User: What is the target, and where does the binder sit on it?

Expert: It is Immunity protein 8 from Neisseriaceae, possibly just one domain of it. The site is mostly strands and loops, with many acidic side chains and several aromatic ones.

User: The starting design is a 74-residue minibinder, and these are the sequences.

Target: MAKAIEIISPNEIYSDLIFKDPVPPHTIEYKMINLELKAINLYDCAFEDFVPEIKDNFCVGIDLDIGTDDSDAADIFSVRICSPKWILHNCFQNQRVKWGAGMMIMNEFNHSVIKSEIEKILKECSKETWEKSLTYLLRFFSWEFEDYQC

Starting binder: VRLVLVRFVFTEEQRRQERVRFYFVLEGRPFRAELIGAKEDVSVPLDLDNPVVEEEQLVGDRLVPIRIRPIHGP

Computed backbone of the complex, before any changes:
């Protein structure tokens, strides 16, 4: 029979939550981890089913489950996919300058192009450890724990 | 197959939020659950030997997307 566990709040962290220390400071082998895209998620539909109302005028936020190829674990990273026409019409009403952080800009929405570009970025961000890879991922994506302080 | 029934209990404030994330540890392994549009407590069976859940449950009169998986964490 299944055990039942009550989880009441994000603020209730069990006392036995343990994160291990960083990798010991001994000789590091130059072995790269392999970042892997586990899923692309939208707020209220499957990514494969999403079609913007206008093919070259859109801005949609997506969540990415990114982990390594040797585990089911993945953290959520986020990015907005925006077309230049949308940016022109929506980002300069109250400002003269828009910094493009957290944006993937593409003229026409295309599922396979988006997936391919993300996978290319993941390959470029794959480094010796998760922690090092994370610092590169943060150049492109917002991370679900970016405001967390240990 | 090692099933655990995980029950998510919402505070009054969480009931007003559309997307709620819960962070928890099972057998020393951290997890995140994400539930969208839930206004009532939700129970989800979790197989600790295959602990990725992507499903929708009917909770009251709402179809609630539920995603659970292990995380690397901070």
């Amino acid at each position: 029979m299944a055990k039942a566990i009550e989880i009441i709040s994000p603020n209730e962290i069990y006392s036995d939550l343990i994160f291990k220390d960083p990798v010991p400071p001994h000789t590091i082998e130059y072995k790269m981890i392999n970042l892997e895209l586990k899923a692309i998620n939208l707020y209220d539909c499957a990514f494969e089913d999403f079609v913007p109302e206008i093919k070259d005028n859109f801005c949609v936020g997506i969540d990415l489950d990114i982990g390594t190829d040797d585990s089911d674990a993945a953290d959520i990273f986020s990015v907005r996919i925006c077309s230049p026409k949308w940016i022109l019409h929506n980002c300069f009403q109250n400002q003269r300058v828009k910094w493009g952080a957290g944006m993937m800009i593409m003229n026409e929405f295309n599922h396979s192009v988006i997936k391919s570009e993300i996978e290319k970025i993941l390959k470029e961000c794959s480094k010796e450890t998760w922690e090092k890879s994370l610092t590169y991922l943060l150049r492109f994506f917002s991370w679900e724990f970016e405001d967390y302080q240990c | 197959v090692r099933l655990v029934l995980v029950r998510f209990v919402f505070t009054e404030e969480q009931r007003r939020q559309e997307r709620v994330r819960f962070y928890f540890v099972l057998e020393g392994r951290p997890f995140r659950a994400e539930l969208i549009g839930a206004k009532e407590d939700v129970s989800v069976p979790l197989d600790l030997d295959n602990p990725v859940v992507e499903e929708e449950q009917l909770v009251g009169d709402r179809l609630v997307p539920i995603r659970i998986r292990p995380i690397h964490g901070p």

Expert: Every structure and binding effect here is computed by prediction, and none is measured. The starting design is our baseline.

User: What is the verdict on binder Pro70 to Asp: tighter, looser or the same?

Expert: Much looser, in prediction. Pro70, in the binder's last strand, rests against target Asp72 and Ala73 and makes a backbone hydrogen bond with target Ala74. The candidate has no reliable pose. A negative charge beside target Asp72 may be unwelcome, and proline's rigidity may be missed.

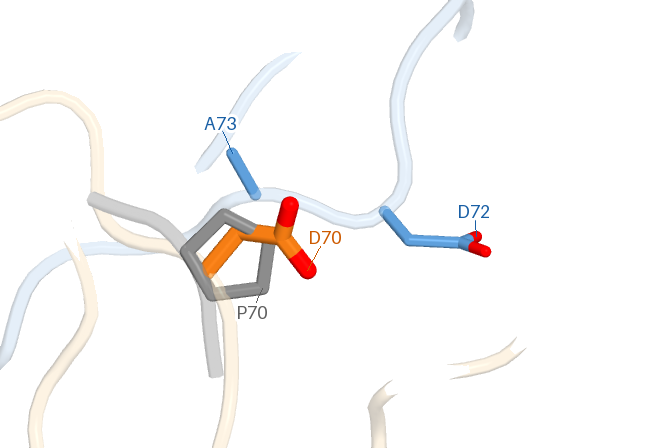
Pro70 to Asp is shown near target Asp72 and Ala73, with the old side chain gray, the new one orange and target residues blue. Only one of the repeated predictions is pictured each time, with dashes for its possible hydrogen bonds; the text goes by what most predictions agree on, which may be fewer bonds.

User: What is the expected effect of Ile71 to Leu?

Expert: It is expected to diminish binding greatly. Both side chains touch target Phe145 from this loop position. Leucine also reaches target Tyr14, as does binder Tyr23, while binder Phe22 meets target Pro10. These added contacts do not explain the loss.

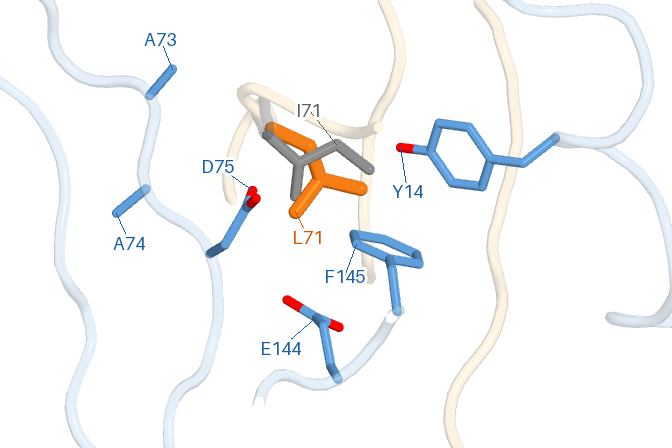
Ile71 to Leu is shown with target Tyr14, Glu144 and Phe145.

User: Is Arg7 to Trp with His72 to Glu better, worse or the same?

Expert: Far worse, as modelled. In the baseline, first-strand Arg7 forms a salt bridge with target Glu6, while loop residue His72 lies against target Ala73 and Trp130. The candidate cannot be placed with confidence. Both replacements make the binder more negative against an acidic target, a plausible cause, though neither is isolated.

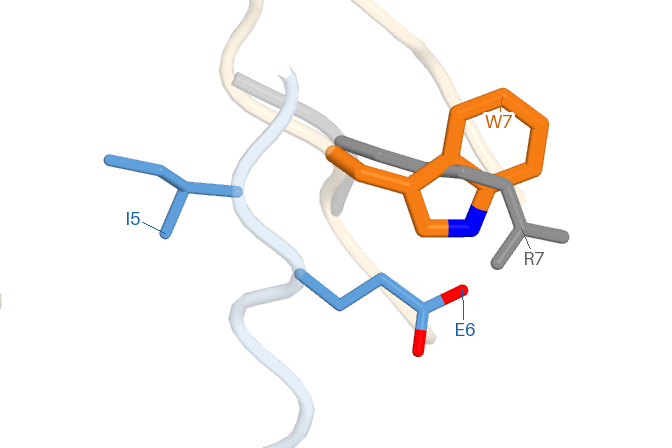
Arg7 to Trp is shown by target Ile5 and Glu6, with the variant laid onto the earlier pose.

User: Does Phe24 to Asp with Pro70 to Lys bind more or less avidly?

Expert: Far less avidly, the prediction says. Second-strand Phe24 touches target Ile7, whereas aspartate finds no stable partner. Lys70 keeps the backbone bond and forms a salt bridge with target Asp72, but the pose shifts and binder Val52 leaves that aspartate. Losing either the hydrophobic ring or the proline could be responsible.

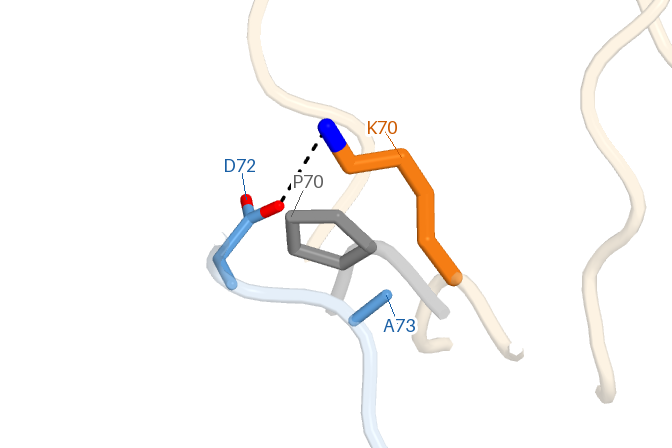
Pro70 to Lys is shown with target Asp72 and Ala73.

User: Does Gly73 to Gln make a stronger binder?

Expert: No, it is predicted to be much weaker. The backbone of loop residue Gly73 hydrogen-bonds to target Asp75, and with glutamine no dependable pose emerges. The loop may need glycine's small size or unusual backbone angles.

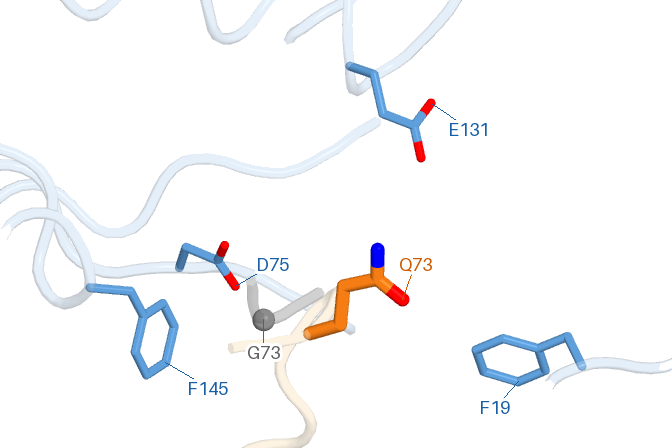
Gly73 to Gln is shown among target Phe19, Asp75, Glu131 and Phe145.

User: Tighter, looser or the same for Glu18 to Arg with His72 to Arg?

Expert: Tighter, in prediction, and this becomes the baseline. Loop position 18 keeps its contact with target Tyr43 and adds a salt bridge to target Asp44. Arg72 gives up target Ala73 but retains the contact with target Trp130 and the backbone bond to target Asp75. Positive charge probably suits this surface, though the credit cannot be divided.

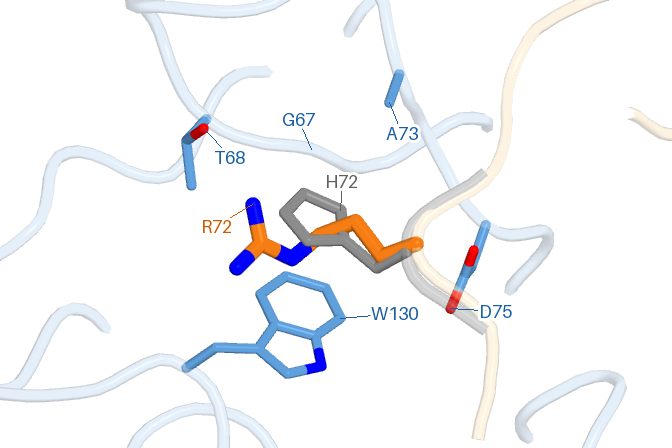
His72 to Arg is shown with target Ala73, Asp75 and Trp130.

User: What effect is expected from Pro65 to Arg?

Expert: It is expected to enhance binding, and the baseline takes it on. Pro65, in the last strand, has no lasting target contact. Arginine reaches target Cys45, and binder Arg67 gains a hydrogen bond to the backbone of target Leu42. The longer side chain seems to extend the interface.

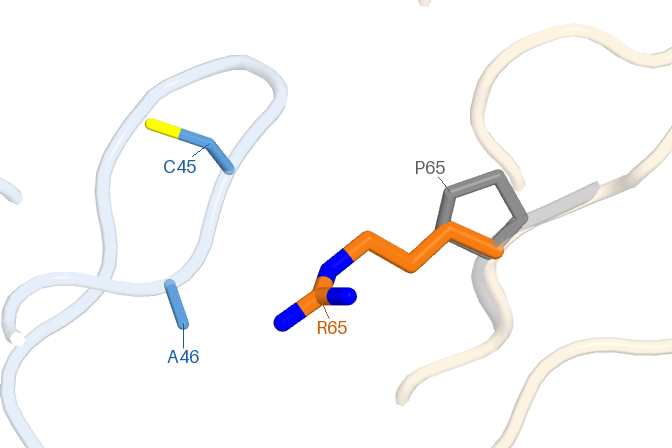
Pro65 to Arg is shown beside target Cys45 and Ala46.

User: Is Arg32 to Gln better or worse than the baseline?

Expert: Far worse, as computed. From the third strand, Arg32 hydrogen-bonds to the backbone of target Ala74, lies against target Ile76 and forms a salt bridge with target Glu144. The glutamine candidate has no trustworthy pose, suggesting that a shorter, neutral side chain cannot do these jobs.

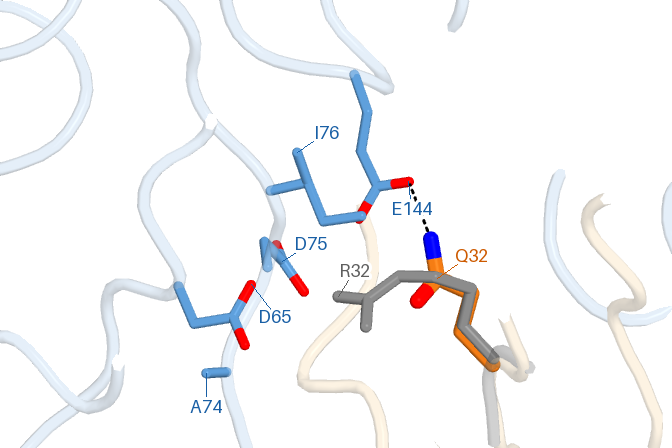
Arg32 to Gln is shown with target Ala74, Ile76 and Glu144.

User: Does Phe8 to Ile with Tyr23 to Trp bind more or less avidly?

Expert: Much less avidly, as modelled. First-strand position 8 only grazes target Ile7 either way. Second-strand Tyr23 touches target Tyr14, Leu17 and Phe145 and hydrogen-bonds to target Glu144; tryptophan keeps only Phe145. Other contacts rearrange, with binder Arg29 losing its salt bridge to target Asp72. The missing hydroxyl is a suspect, but Ile8 could also contribute.

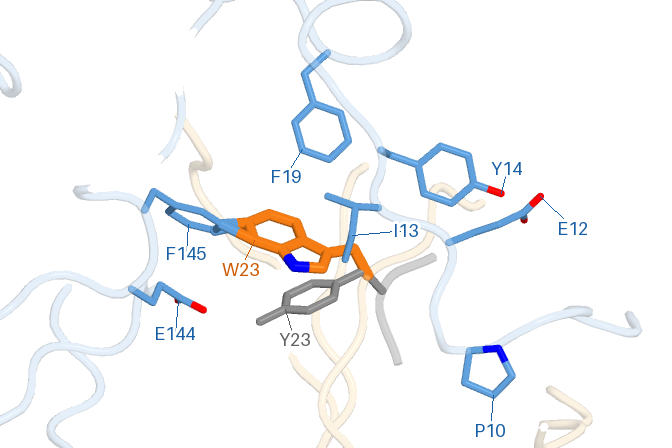
Tyr23 to Trp is shown with target Tyr14, Glu144 and Phe145.

User: Is the Pro74 to Ala candidate a stronger binder?

Expert: No, it is predicted to be weaker. Pro74, the binder's final residue, sits against target Phe145 and Tyr148. Alanine loses both and makes a backbone hydrogen bond with target Lys20, amid other shifts. Proline's ring probably fits the aromatic pair better.

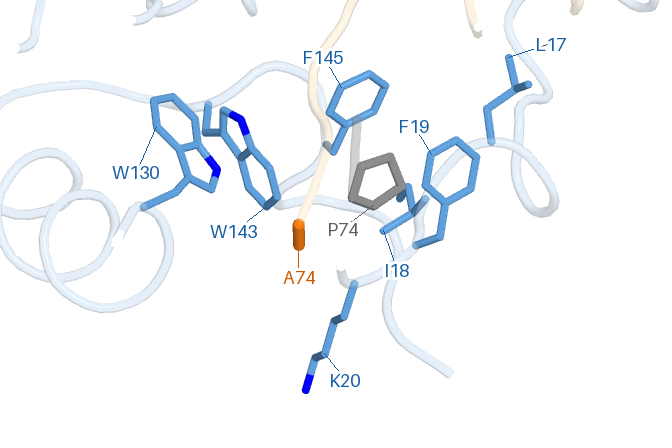
Pro74 to Ala is shown with target Lys20, Trp143 and Phe145.

User: What is the verdict on Arg19 to Glu with Arg29 to Asp?

Expert: Looser, in prediction. Second-strand position 19 still touches target Tyr43 but loses its salt bridge to target Asp63, and third-strand position 29 loses its bridge to target Asp72. The pose shifts, and the binder's first strand slips from target Ala2 and Lys3. Charge repulsion is a likely cause, from either replacement or both.

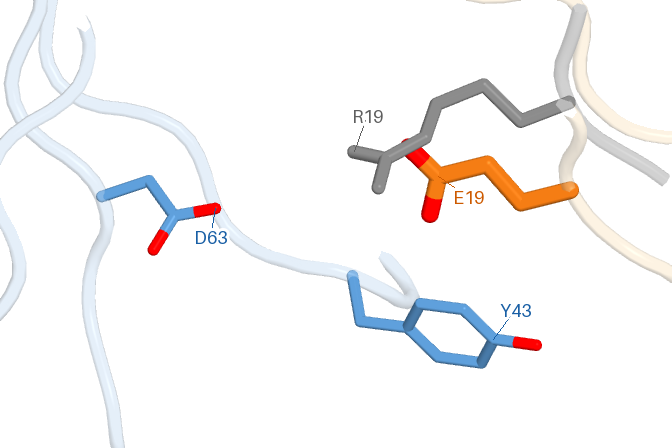
Arg19 to Glu is shown with target Tyr43 and Asp63.

User: What should I expect from Arg32 to Leu?

Expert: Expect a large drop in predicted binding. Leucine preserves the contact with target Ile76 but bonds to neither target Ala74 nor Glu144. Hydrophobic contact alone appears insufficient here.

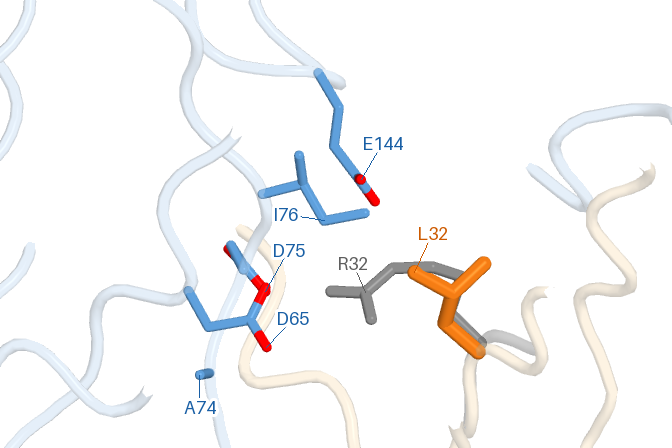
Arg32 to Leu is shown with target Ala74, Ile76 and Glu144.

User: Is Leu5 to Ala with Val9 to Arg better, worse or the same?

Expert: About the same, as computed, so the baseline stands. First-strand position 5 keeps its backbone bonds but stops touching target Ala4. In the following loop, Arg9 trades contact with target Ile8 for a salt bridge to target Glu6. Binder Leu3 and Phe22 also lose contacts. Gains and losses may cancel, or this region may matter little.

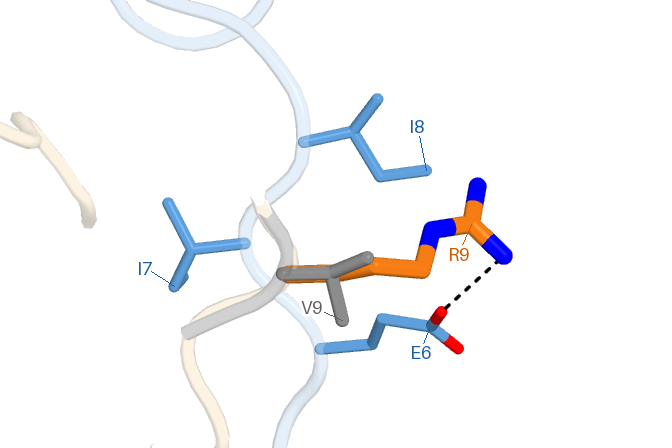
Val9 to Arg is shown with target Glu6, Ile7 and Ile8.

User: Does Arg19 to Lys bind more or less avidly?

Expert: About equally, in prediction, and the baseline keeps arginine. Lysine preserves both the contact with target Tyr43 and the salt bridge to target Asp63, so either long, positive side chain seems adequate.

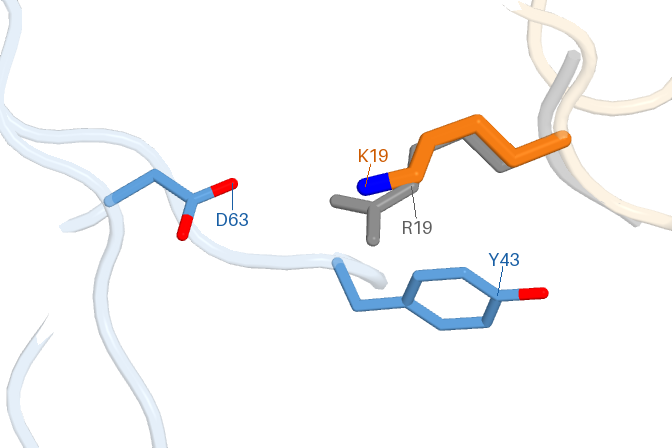
Arg19 to Lys is shown with target Tyr43 and Asp63.

User: Does Ile36 to Thr give a stronger binder?

Expert: Yes, it is predicted to be stronger and joins the baseline. Third-strand Ile36 only brushes target Tyr43, while threonine settles against target Asp44. Binder Arg65 takes over hydrogen bonding to target Asn41 from binder Arg67, which also releases target Leu42 and forms a salt bridge with target Asp65. A smaller, polar side chain may suit this acidic edge.

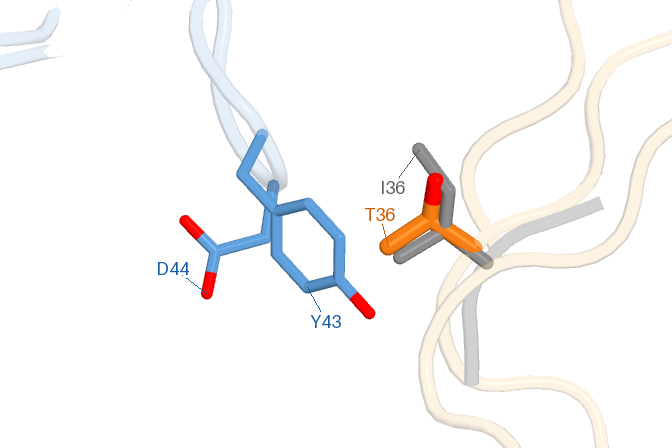
Ile36 to Thr is shown with target Tyr43 and Asp44.

User: Tighter, looser or the same for Arg32 to Ala?

Expert: Much looser, as modelled. Alanine keeps none of arginine's contacts. Binder Thr36 also leaves target Asp44, and binder Arg65 loses its bond to target Asn41. As with glutamine and leucine, the loss suggests that arginine's reach and charged tip anchor the interface.

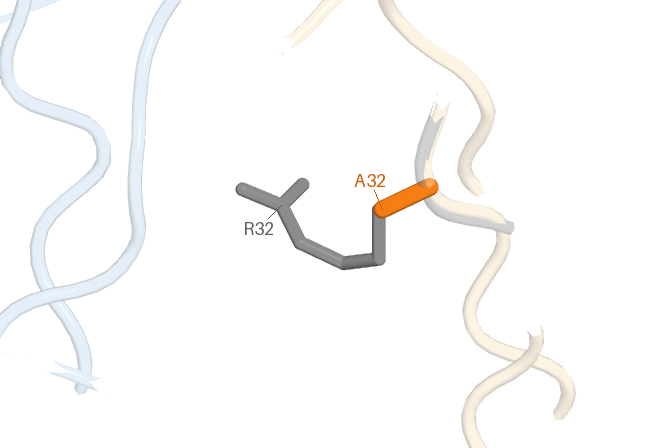
Arg32 to Ala is shown with the old binder laid onto the new pose and no target residue close enough to draw.

User: What is the expected effect of Pro74 to Leu?

Expert: It is expected to diminish binding. Leucine leaves target Phe145 and Tyr148 for target Ile18, Trp143 and Gln149, with backbone bonds to target Phe19 and Lys20. Binder Arg65 also loses target Cys45. As with alanine, the new partners apparently fail to make up for the aromatic pair.

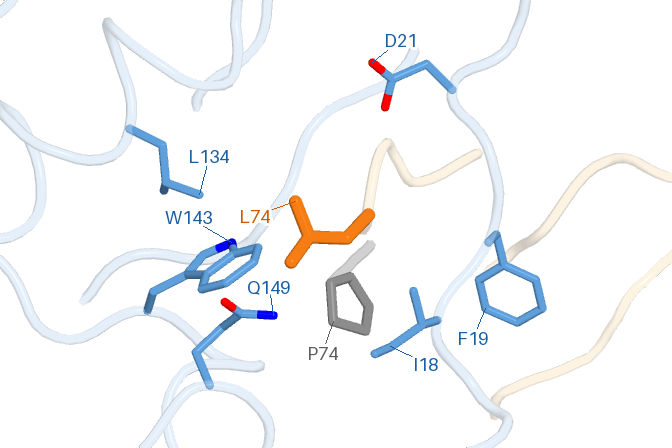
Pro74 to Leu is shown with target Ile18, Phe19, Trp143 and Gln149, the old binder laid onto the new pose.

User: Is Tyr23 to Val with Val52 to Glu better or worse?

Expert: Far worse, in prediction. Val23 still touches target Phe145 but cannot hydrogen-bond to target Glu144. Loop residue Val52 rests on target Asp72, whereas glutamate holds no contact, perhaps through repulsion. Binder Arg32 also loses its bond to target Ala74. Either replacement could be responsible.

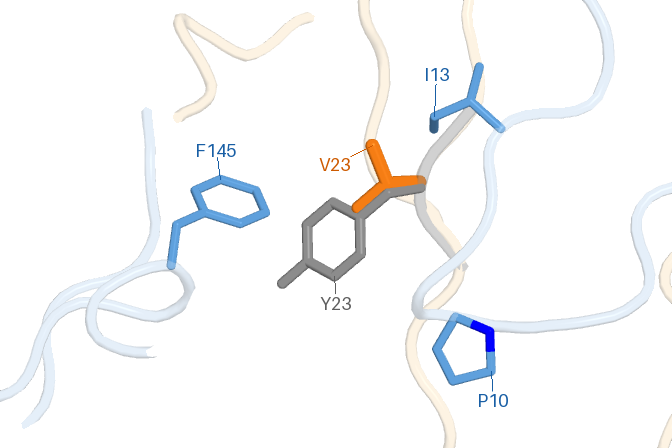
Tyr23 to Val is shown with target Pro10, Ile13 and Phe145, the old binder laid onto the new pose.

User: Which design is best overall?

Expert: The one carrying Glu18 to Arg, Ile36 to Thr, Pro65 to Arg and His72 to Arg. Its predicted binding is far better than the start's, with a confidently modelled interface.

Final binder: VRLVLVRFVFTEEQRRQRRVRFYFVLEGRPFRAELTGAKEDVSVPLDLDNPVVEEEQLVGDRLVRIRIRPIRGP

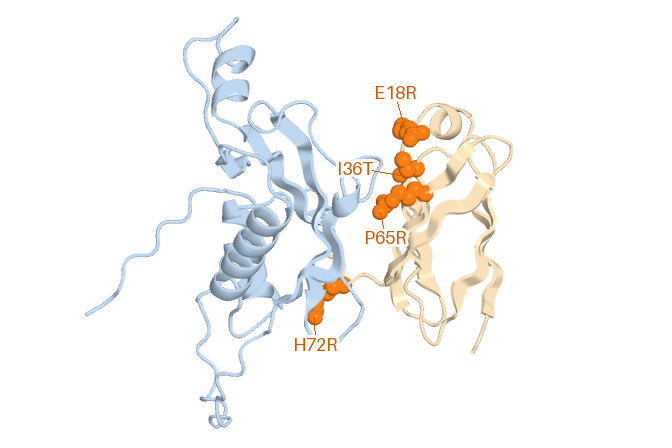
The final complex shows the target in pale blue, the binder in pale orange and the changed side chains as orange spheres.

User: What does this target want from a binder?

Expert: The predictions favor positive side chains facing its acids. The clearest case is binder Arg32, spanning target Ala74, Ile76 and Glu144. Binder arginines 18, 19, 21, 29, 67 and 69 pair with target Asp44, Asp63, Asp65 and Asp72, and lysine serves about equally at 19. Binder Arg65 and the small, polar Thr36 are favored near target Asn41, Asp44 and Cys45.

They also favor keeping binder Pro70, Ile71, Gly73 and Pro74, a tail that makes backbone bonds and meets target Phe145 and Tyr148, with binder Arg72 against target Trp130. Binder Tyr23, whose hydroxyl reaches target Glu144, looks worth keeping, though it is only ever replaced alongside another residue.

The predictions argue against adding acidic side chains at the interface, trading Arg32 for a shorter neutral residue, or assuming that extra contacts mean tighter binding.